Designing a minibinder for the phosphatase NudJ

Target, NudJ from Colwelliaceae: MHHQGKFLLVEEKEKSQVVFNQPAGHLEIDESLTAAIQREVLEETGLSLEPDYLCGIYYFHRPDLKLYFLRFCFVIELKQLLKGQPQDDEIIDTHWFTLEQIKEKRPQLRSSMVLECIEDYLAGNKIPLSQLKSNL

Starting binder, 86 residues: NRRAAGGPGGGDAVILASINLSVDPDEQDTEDDRAVTRAFMDAAAKLQAEGRVPSLENLHIKLDAVERYVKTPAWRERERRRRAAQ

This is the structural model for those sequences.
């Protein structure tokens, strides 16, 4: 059974090619993870939204950057396709794509994590936000 | 009908969005660097051992230790280096 819903991707500003990604950024000082997601989604899509839950947590190494990463992928479920208006000048536009459309765009995706996160969401992975503990 | 699953209203729309943290394990020059790396690795190990997030390829993570890490002077210095290197 094919998933019929749509996923929001941002079109990133690149010199010579189209690149698509999920909204993403880094945690900042004195900021909770849920506040960080709200900020990044607002900056990259213009939408003021709160996350509903996590679909995955990923630990990986980028040897080209000499960094190990922890990535927290949050899910925001909407009743309708909201039009994005990016506030970050590094984002050209927002797009609502089906899973099949995203698979067709694989060569233009920022990384394999875009589809990996979608697959984990579709598999029903759900981590409640109550498992995030913060003194902020 | 469970297979149809849809109710009345608009189509399903989902935003998946990510927040990242990172460490440089070779930055062990100061006590703060070592504490930051230890907190990051401890959080990673605890979440992996607890099995709290099914189907993750590498790791399950409890977030308290990670959020403590991002408040440290070592994290701020590393972010300055990372941004300057870009």
């Amino acid at each position: 059974m094919h998933h019929q819903g749509k996923f929001l991707l941002v079109e990133e500003k690149e010199k010579s090619q189209v690149v698509f990604n999920q909204p993403a950024g880094h945690l900042e000082i004195d900021e909770s993870l849920t506040a960080a997601i709200q900020r990044e989604v607002l900056e990259e899509t213009g939408l003021s939204l709160e996350p509903d839950y996590l679909c995955g947590i990923y630990y990986f190494h980028r040897p080209d950057l000499k960094l190990y990463f922890l990535r927290f992928c949050f899910v925001i479920e909407l009743k309708q396709l909201l039009k994005g208006q990016p506030q970050d000048d590094e984002i050209i536009d927002t797009h609502w794509f089906t899973l099949e459309q995203i698979k067709e765009k694989r060569p233009q995706l920022r990384s394999s994590m875009v589809l990996e996160c979608i697959e984990d969401y579709l598999a029903g992975n759900k981590i409640p936000l109550s498992q995030l503990k913060s003194n902020l | 009908n469970r297979r149809a699953a849809g109710g009345p209203g608009g189509g399903d729309a989902v935003i998946l969005a990510s927040i990242n943290l990172s460490v440089d394990p070779d930055e062990q020059d100061t006590e703060d660097d070592r504490a930051v790396t230890r907190a990051f690795m401890d959080a990673a190990a605890k979440l992996q051992a607890e099995g709290r997030v099914p189907s993750l390829e590498n790791l399950h993570i409890k977030l308290d230790a990670v959020e403590r890490y991002v408040k440290t002077p070592a994290w701020r210095e590393r972010e300055r280096r990372r941004r300057a290197a870009q």

The site is an extended, largely hydrophobic groove. Binder positions 12 to 23 lie in it as a strand, forming backbone hydrogen bonds with target segments on both sides, while two binder helices cover the neighbouring surface. Nothing here is measured in a lab: the structures are predicted, and each effect is judged from a model's assessment of the interface.

Each variant is made from the baseline, the best design so far, and compared with it. Swaps and numbered positions belong to the binder; residues with three-letter names belong to the target unless marked as the binder's.

Problem 1. Position 13 touches Leu78, Leu81 and Trp96, 14 meets Phe7 and Tyr121, 16 sits among Phe7, Val75, Cys117, Ile118 and Tyr121, and 23 pairs with the Tyr68 backbone. What do A13D, V14T, L16Y and V23A do?

Solution. They bring a predicted loss. The threonine hydrogen-bonds to Tyr121, while the new tyrosine leaves Val75 and Tyr121 and reaches Val114. Polar groups may be costly in such greasy surroundings, though no single swap can be blamed.

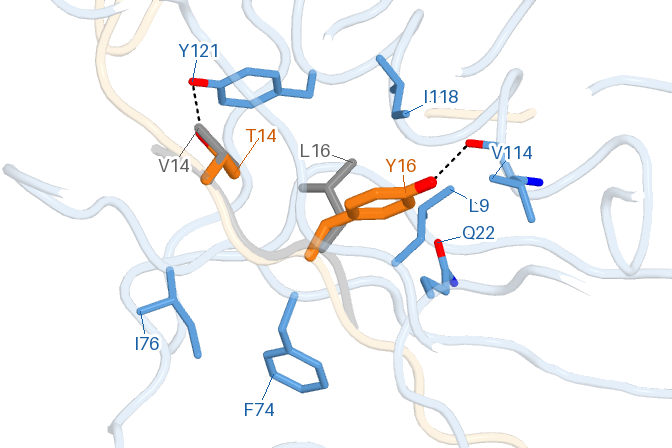
L16Y and V14T, old side chains gray and new ones orange, with target residues including Val114, Ile118 and Tyr121 in blue. Dashes in these pictures mark polar contacts in a single prediction; some don't hold up in repeat predictions, and the text doesn't count them.

Problem 2. The binder's Asn20 side chain hydrogen-bonds to Arg71 and the Gly25 backbone, and position 70 grazes Leu27 and Ile29. How do N20D and V70N fare?

Solution. The prediction is essentially unchanged, and the baseline stays. The aspartate makes a salt bridge with Arg71 but gives up the side-chain bond to Gly25, possibly an even trade. Position 70 remains marginal.

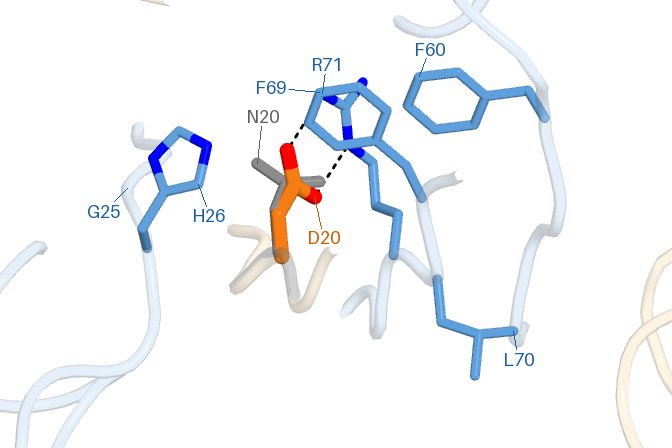
N20D with target Gly25, His26, Phe69 and Arg71.

Problem 3. Position 16 fills its hydrophobic pocket, 22 touches Leu67 and Phe69, and 3 and 54 have no lasting contacts. What follows from R3M, L16M, S22A and P54G?

Solution. Neither a predicted gain nor a loss emerges, so none is kept. Methionine at 16 retains most of leucine's neighbours, suggesting that the pocket accepts another flexible hydrophobe. The alanine keeps only Phe69.

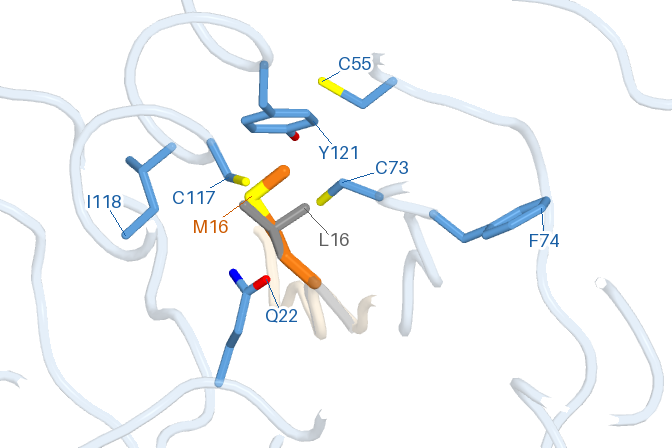
L16M among target Cys55, Cys73, Cys117, Ile118 and Tyr121.

Problem 4. Position 20 bonds to Arg71, 70 skims Leu27 and Ile29, and 51 and 62 lack stable partners. What if N20D and V70N come with G51K and K62F?

Solution. The result is a predicted gain, and all four enter the baseline. The phenylalanine settles against Ile57, Leu70 and Phe72, the aspartate pairs with Arg71, and the asparagine bonds to the backbone of Asp30 and Glu31. Since N20D and V70N were neutral as a pair, covering that hydrophobic patch is a plausible cause, though K62F is not isolated.

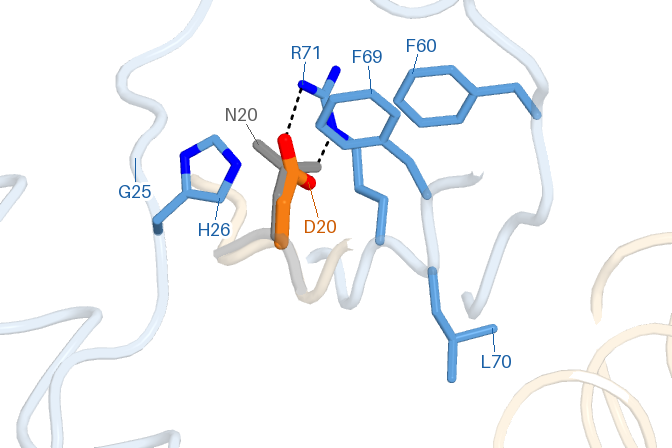
N20D beside target Gly25, Phe69 and Arg71.

Problem 5. The binder's loop residue Pro54 now rests on Ile57 and Ile127. What does P54K do alone?

Solution. It gives a large predicted gain and is carried forward. The lysine has no steady partner, so its own contacts do not explain this. Removing proline may let the binder settle differently: positions 23 and 24 now lean on Tyr68 and Leu67, and 48 bonds to the Tyr59 backbone.

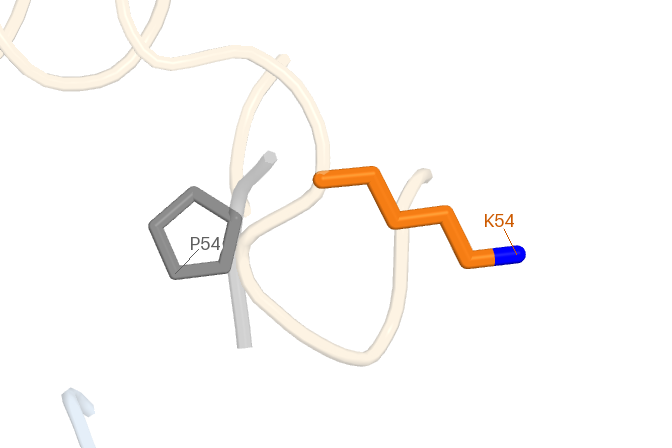
P54K, with the old binder overlaid on the new pose and no target residue near enough to draw.

Problem 6. Position 12 pairs with the Lys6 backbone, 20 bridges to Arg71, 62 covers its patch, and 63 touches Phe72, Leu132 and Leu136. How do D12G, D20S, F62W and L63Q compare?

Solution. A large predicted loss follows. Serine offers Arg71 a hydrogen bond in place of the salt bridge, and glutamine leaves Phe72 and Leu136. Positions 12 and 62 keep their partners. Lost charge pairing and hydrophobic cover may both contribute.

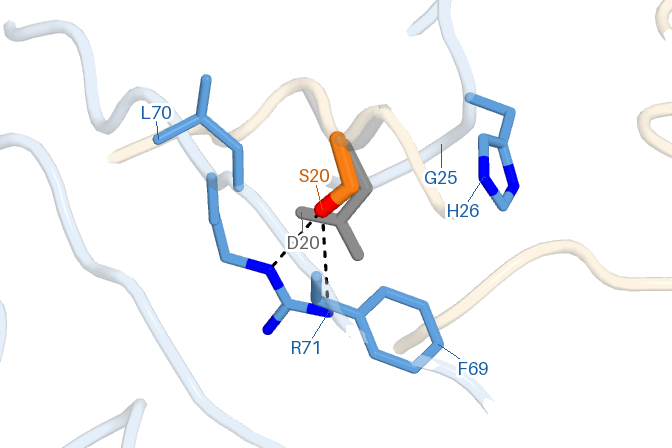
D20S near target Gly25, His26 and Arg71.

Problem 7. The binder's Ala85, at the end of the second helix, has no regular contact with the target. Does A85R matter?

Solution. It does, causing a large predicted loss. The arginine finds no partner either, and the contacts leave the result unexplained.

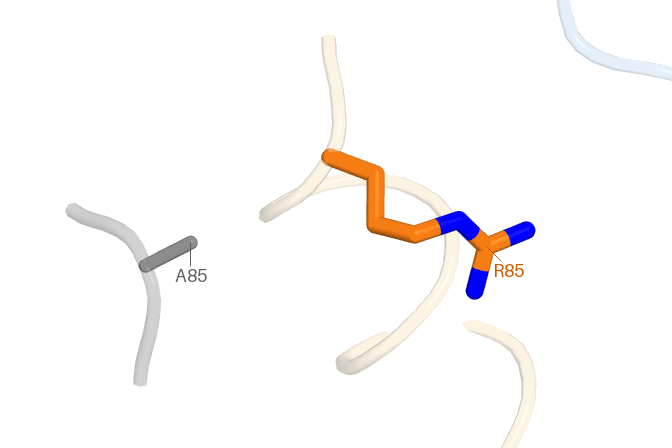
A85R, with the old binder laid over the new pose and no target residue within drawing range.

Problem 8. Position 60 bonds to Gln131 and touches Lys133, 75 lies against Ile29, and 27 and 73 are unengaged. What comes of E27D, H60Q, P73V and W75K?

Solution. The predicted loss is large. The glutamine only brushes the old partners, the lysine leaves Ile29, and neighbouring position 76 loses Ile29 and Asp30. Removing the broad tryptophan ring may loosen the helix from this target loop.

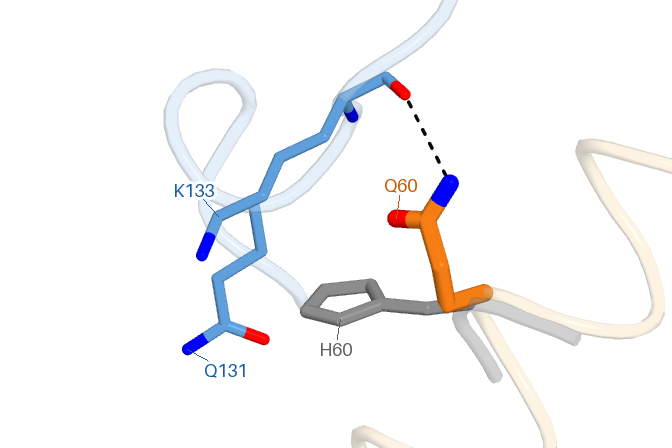
H60Q with target Gln131 and Lys133.

Problem 9. The binder's Arg76 touches Ile29 and forms a salt bridge with Asp30, while its Arg82 meets His26. What about R76Y and R82Q?

Solution. This variant shows a large predicted loss. Neither replacement holds on to the target. The arginines' reach and charge probably suit this partly acidic surface, but their shares cannot be separated.

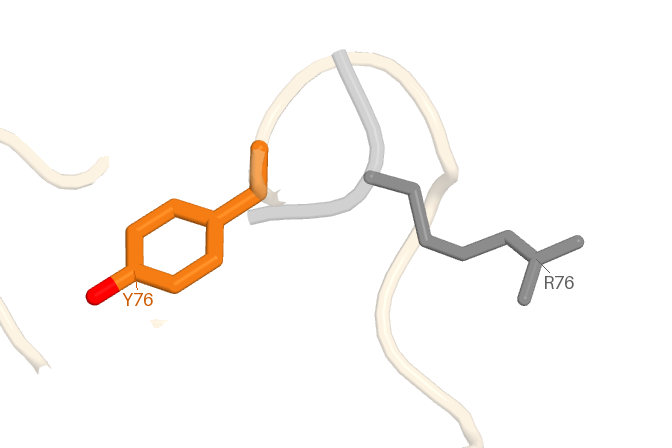
R76Y, with the old binder superposed on the new pose and no target residue close enough to show.

Problem 10. Position 12 bonds to the Lys6 backbone, and 62 lies on Ile57, Leu70 and Phe72. What is the effect of D12N and F62W?

Solution. Together they produce a large predicted loss. The backbone bond survives, while tryptophan exchanges Phe72 for Tyr59. The bigger ring may fit poorly, but both variants containing it also remove the negative charge at 12, which could matter too.

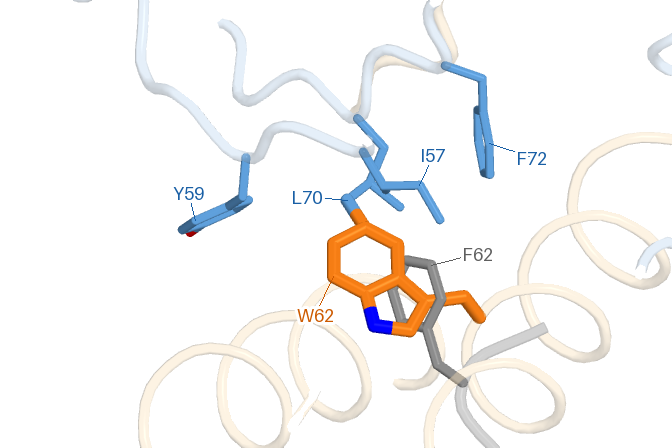
F62W among target Ile57, Tyr59, Leu70 and Phe72.

Problem 11. In mid-strand, position 17 touches Pro23, while 18 bonds to Gln22 and lies against Arg71. How do A17N and S18Y perform?

Solution. The outcome is a predicted loss. Asparagine adds Val41, and tyrosine bonds to Asn21 and Arg71 instead of Gln22. Backbone pairing persists, so the larger side chains may be crowding the groove despite their extra contacts.

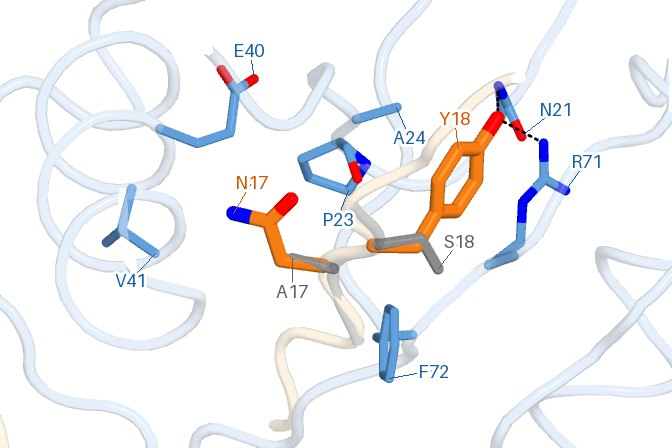
S18Y and A17N with target Asn21, Pro23, Val41 and Arg71.

Problem 12. Position 23 touches Tyr68 and 59 touches Gln131; 67 grazes Asn135 and Leu136, and 78 grazes Leu67. What do V23I, L59R, E67Q and R78M yield?

Solution. They yield a large predicted loss. Isoleucine adds Tyr59 and arginine bonds to Gln131, while binder Phe40 and His60 lose those respective interactions. The newcomers may be displacing useful contacts.

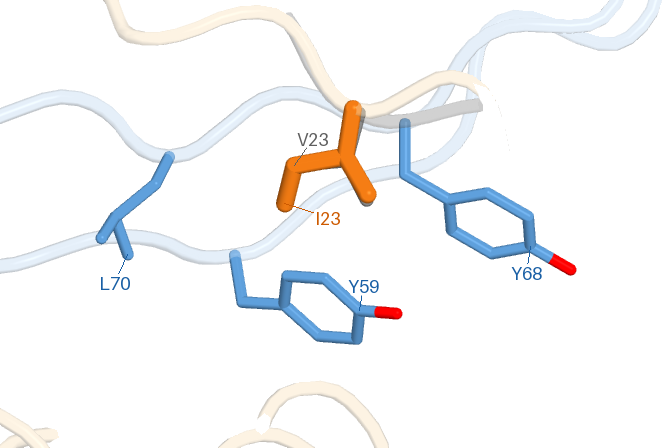
V23I beside target Tyr59, Tyr68 and Leu70.

Problem 13. Loop positions 24 and 25 meet Leu67 and Tyr68, and helix positions 59 and 79 meet Gln131 and Ile29. Where do D24N, P25A, L59I and E79D lead?

Solution. They lead to a large predicted loss. Alanine adds Lys66 and isoleucine keeps Gln131, but 24 drifts from Leu67 and the shorter acid at 79 misses Ile29. A floppier loop or reduced reach could be responsible.

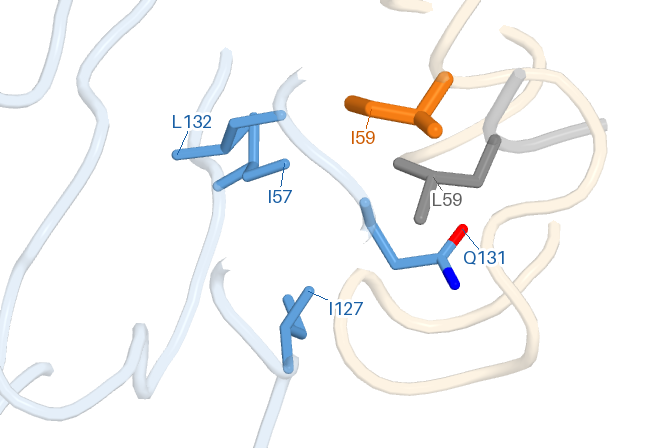
L59I with target Ile57, Ile127, Gln131 and Leu132.

Problem 14. Position 19 nestles among residues including Leu27, Leu33, Ile37 and Glu40; 12 pairs with Lys6, 20 with Arg71, and 80 touches Ile29. What happens with D12N, I19V, D20E and R80K?

Solution. The model returns a large predicted loss. Valine no longer reaches Gly25, Leu33 or Glu40, and lysine drops Ile29, although glutamate preserves the salt bridge. An underfilled pocket at 19 is one possible cause.

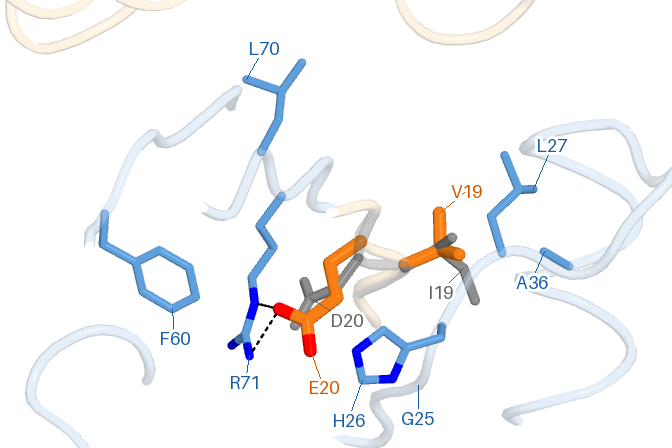
I19V and D20E near target Gly25, Leu27, Ala36 and Arg71.

Problem 15. The binder's Asp20 forms a salt bridge with Arg71. What does D20N, restoring the starting residue, do alone?

Solution. This swap causes a large predicted loss. Asparagine hydrogen-bonds to Arg71 and Gly25 but cannot pair charges. The negative charge therefore seems valuable in this baseline, though the neutral result of variant 2 suggests that its worth depends on context.

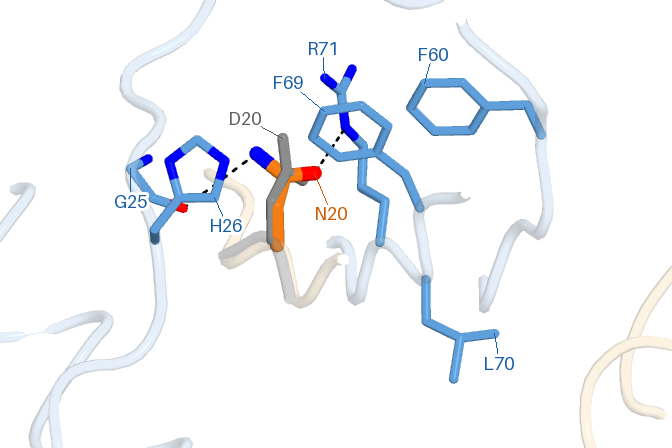
D20N with target Gly25, His26, Phe69 and Arg71.

Problem 16. Positions 50 and 73, one in each helix, have no consistent target contact. How do E50Y and P73V turn out?

Solution. They deliver a predicted gain, and both join the baseline. Tyrosine rests on Ile127 and valine on Ile29, plausibly extending hydrophobic cover. Neither earns sole credit; P73V also appeared in losing variant 8, where it made no steady contact.

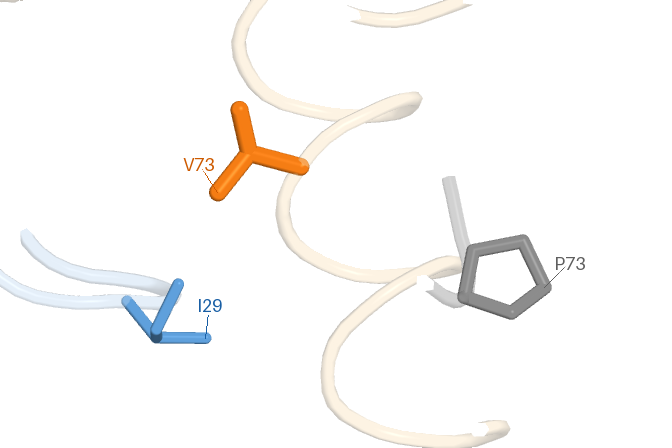
P73V beside target Ile29, with the old binder overlaid on the new pose.

Problem 17. Position 60 hydrogen-bonds to Gln131, and 71 just reaches Asn135. What do H60Q and K71E change?

Solution. The prediction stays about level, and neither is kept. Glutamine bonds to Lys133 and the Gln131 backbone, while glutamate is unengaged. One polar residue can apparently replace another at 60, which suggests that variant 8 suffered from its other swaps.

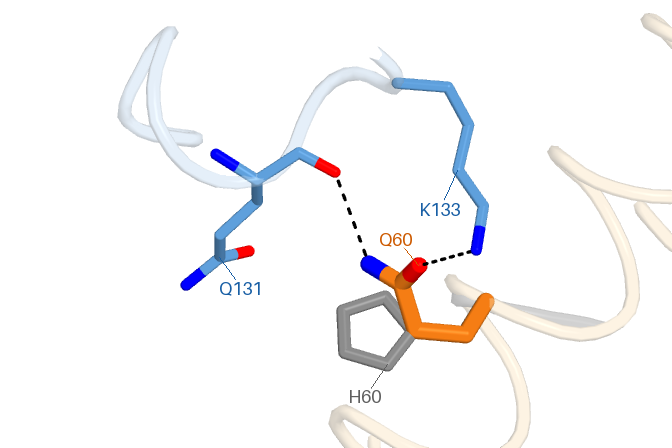
H60Q alongside target Gln131 and Lys133.

Problem 18. Position 13 touches Leu78, Gln80, Leu81 and Trp96, and 23 holds Tyr68 through its backbone. How do A13L and V23A fare?

Solution. There is no clear predicted change, so the baseline stands. Both positions keep their partners, perhaps because backbone pairing matters more here than side-chain size.

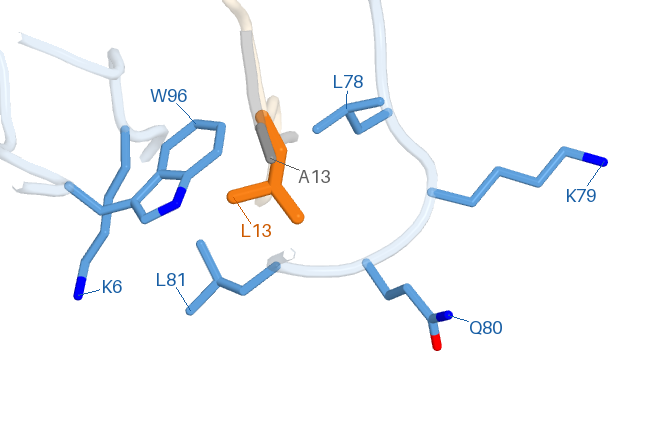
A13L among target Leu78, Gln80, Leu81 and Trp96.

The best design is variant 16, a large predicted gain over the start, with a confidently modelled interface. It carries N20D, E50Y, G51K, P54K, K62F, V70N and P73V.

Final binder: NRRAAGGPGGGDAVILASIDLSVDPDEQDTEDDRAVTRAFMDAAAKLQAYKRVKSLENLHIFLDAVERYNKTVAWRERERRRRAAQ

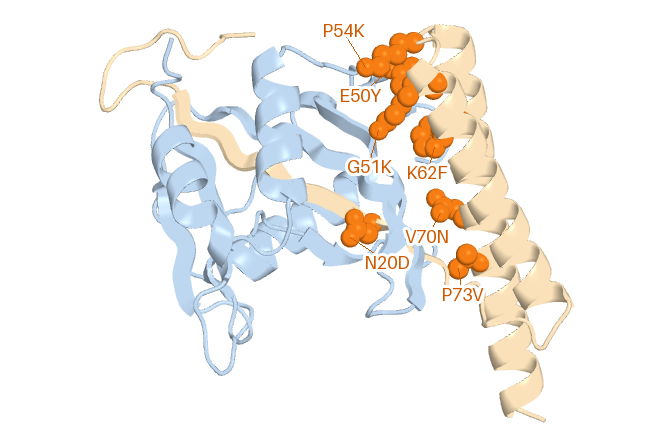
The final complex, with the target pale blue, the binder pale orange and side chains that differ from the start as orange spheres.

The predictions favor a binder whose strand pairs with the target from position 12 to 23, with hydrophobic side chains at 14, 15, 16, 19 and 21 and small ones at 17 and 18. The best-isolated preferences are aspartate at 20, facing target Arg71, and lysine over proline at 54. Evidence from grouped swaps supports phenylalanine at 62 against Ile57 and Phe72, leucine at 63 by Leu132, tyrosine at 50 on Ile127 and valine at 73 on Ile29.

The predictions disfavor combinations that make the strand's hydrophobic stretch polar, enlarge 17 and 18, shrink 19, put tryptophan at 62, or remove the binder's Asp12, Trp75 or Arg76. They also disfavor arginine at 85, so even a position without target contacts cannot be assumed free to change.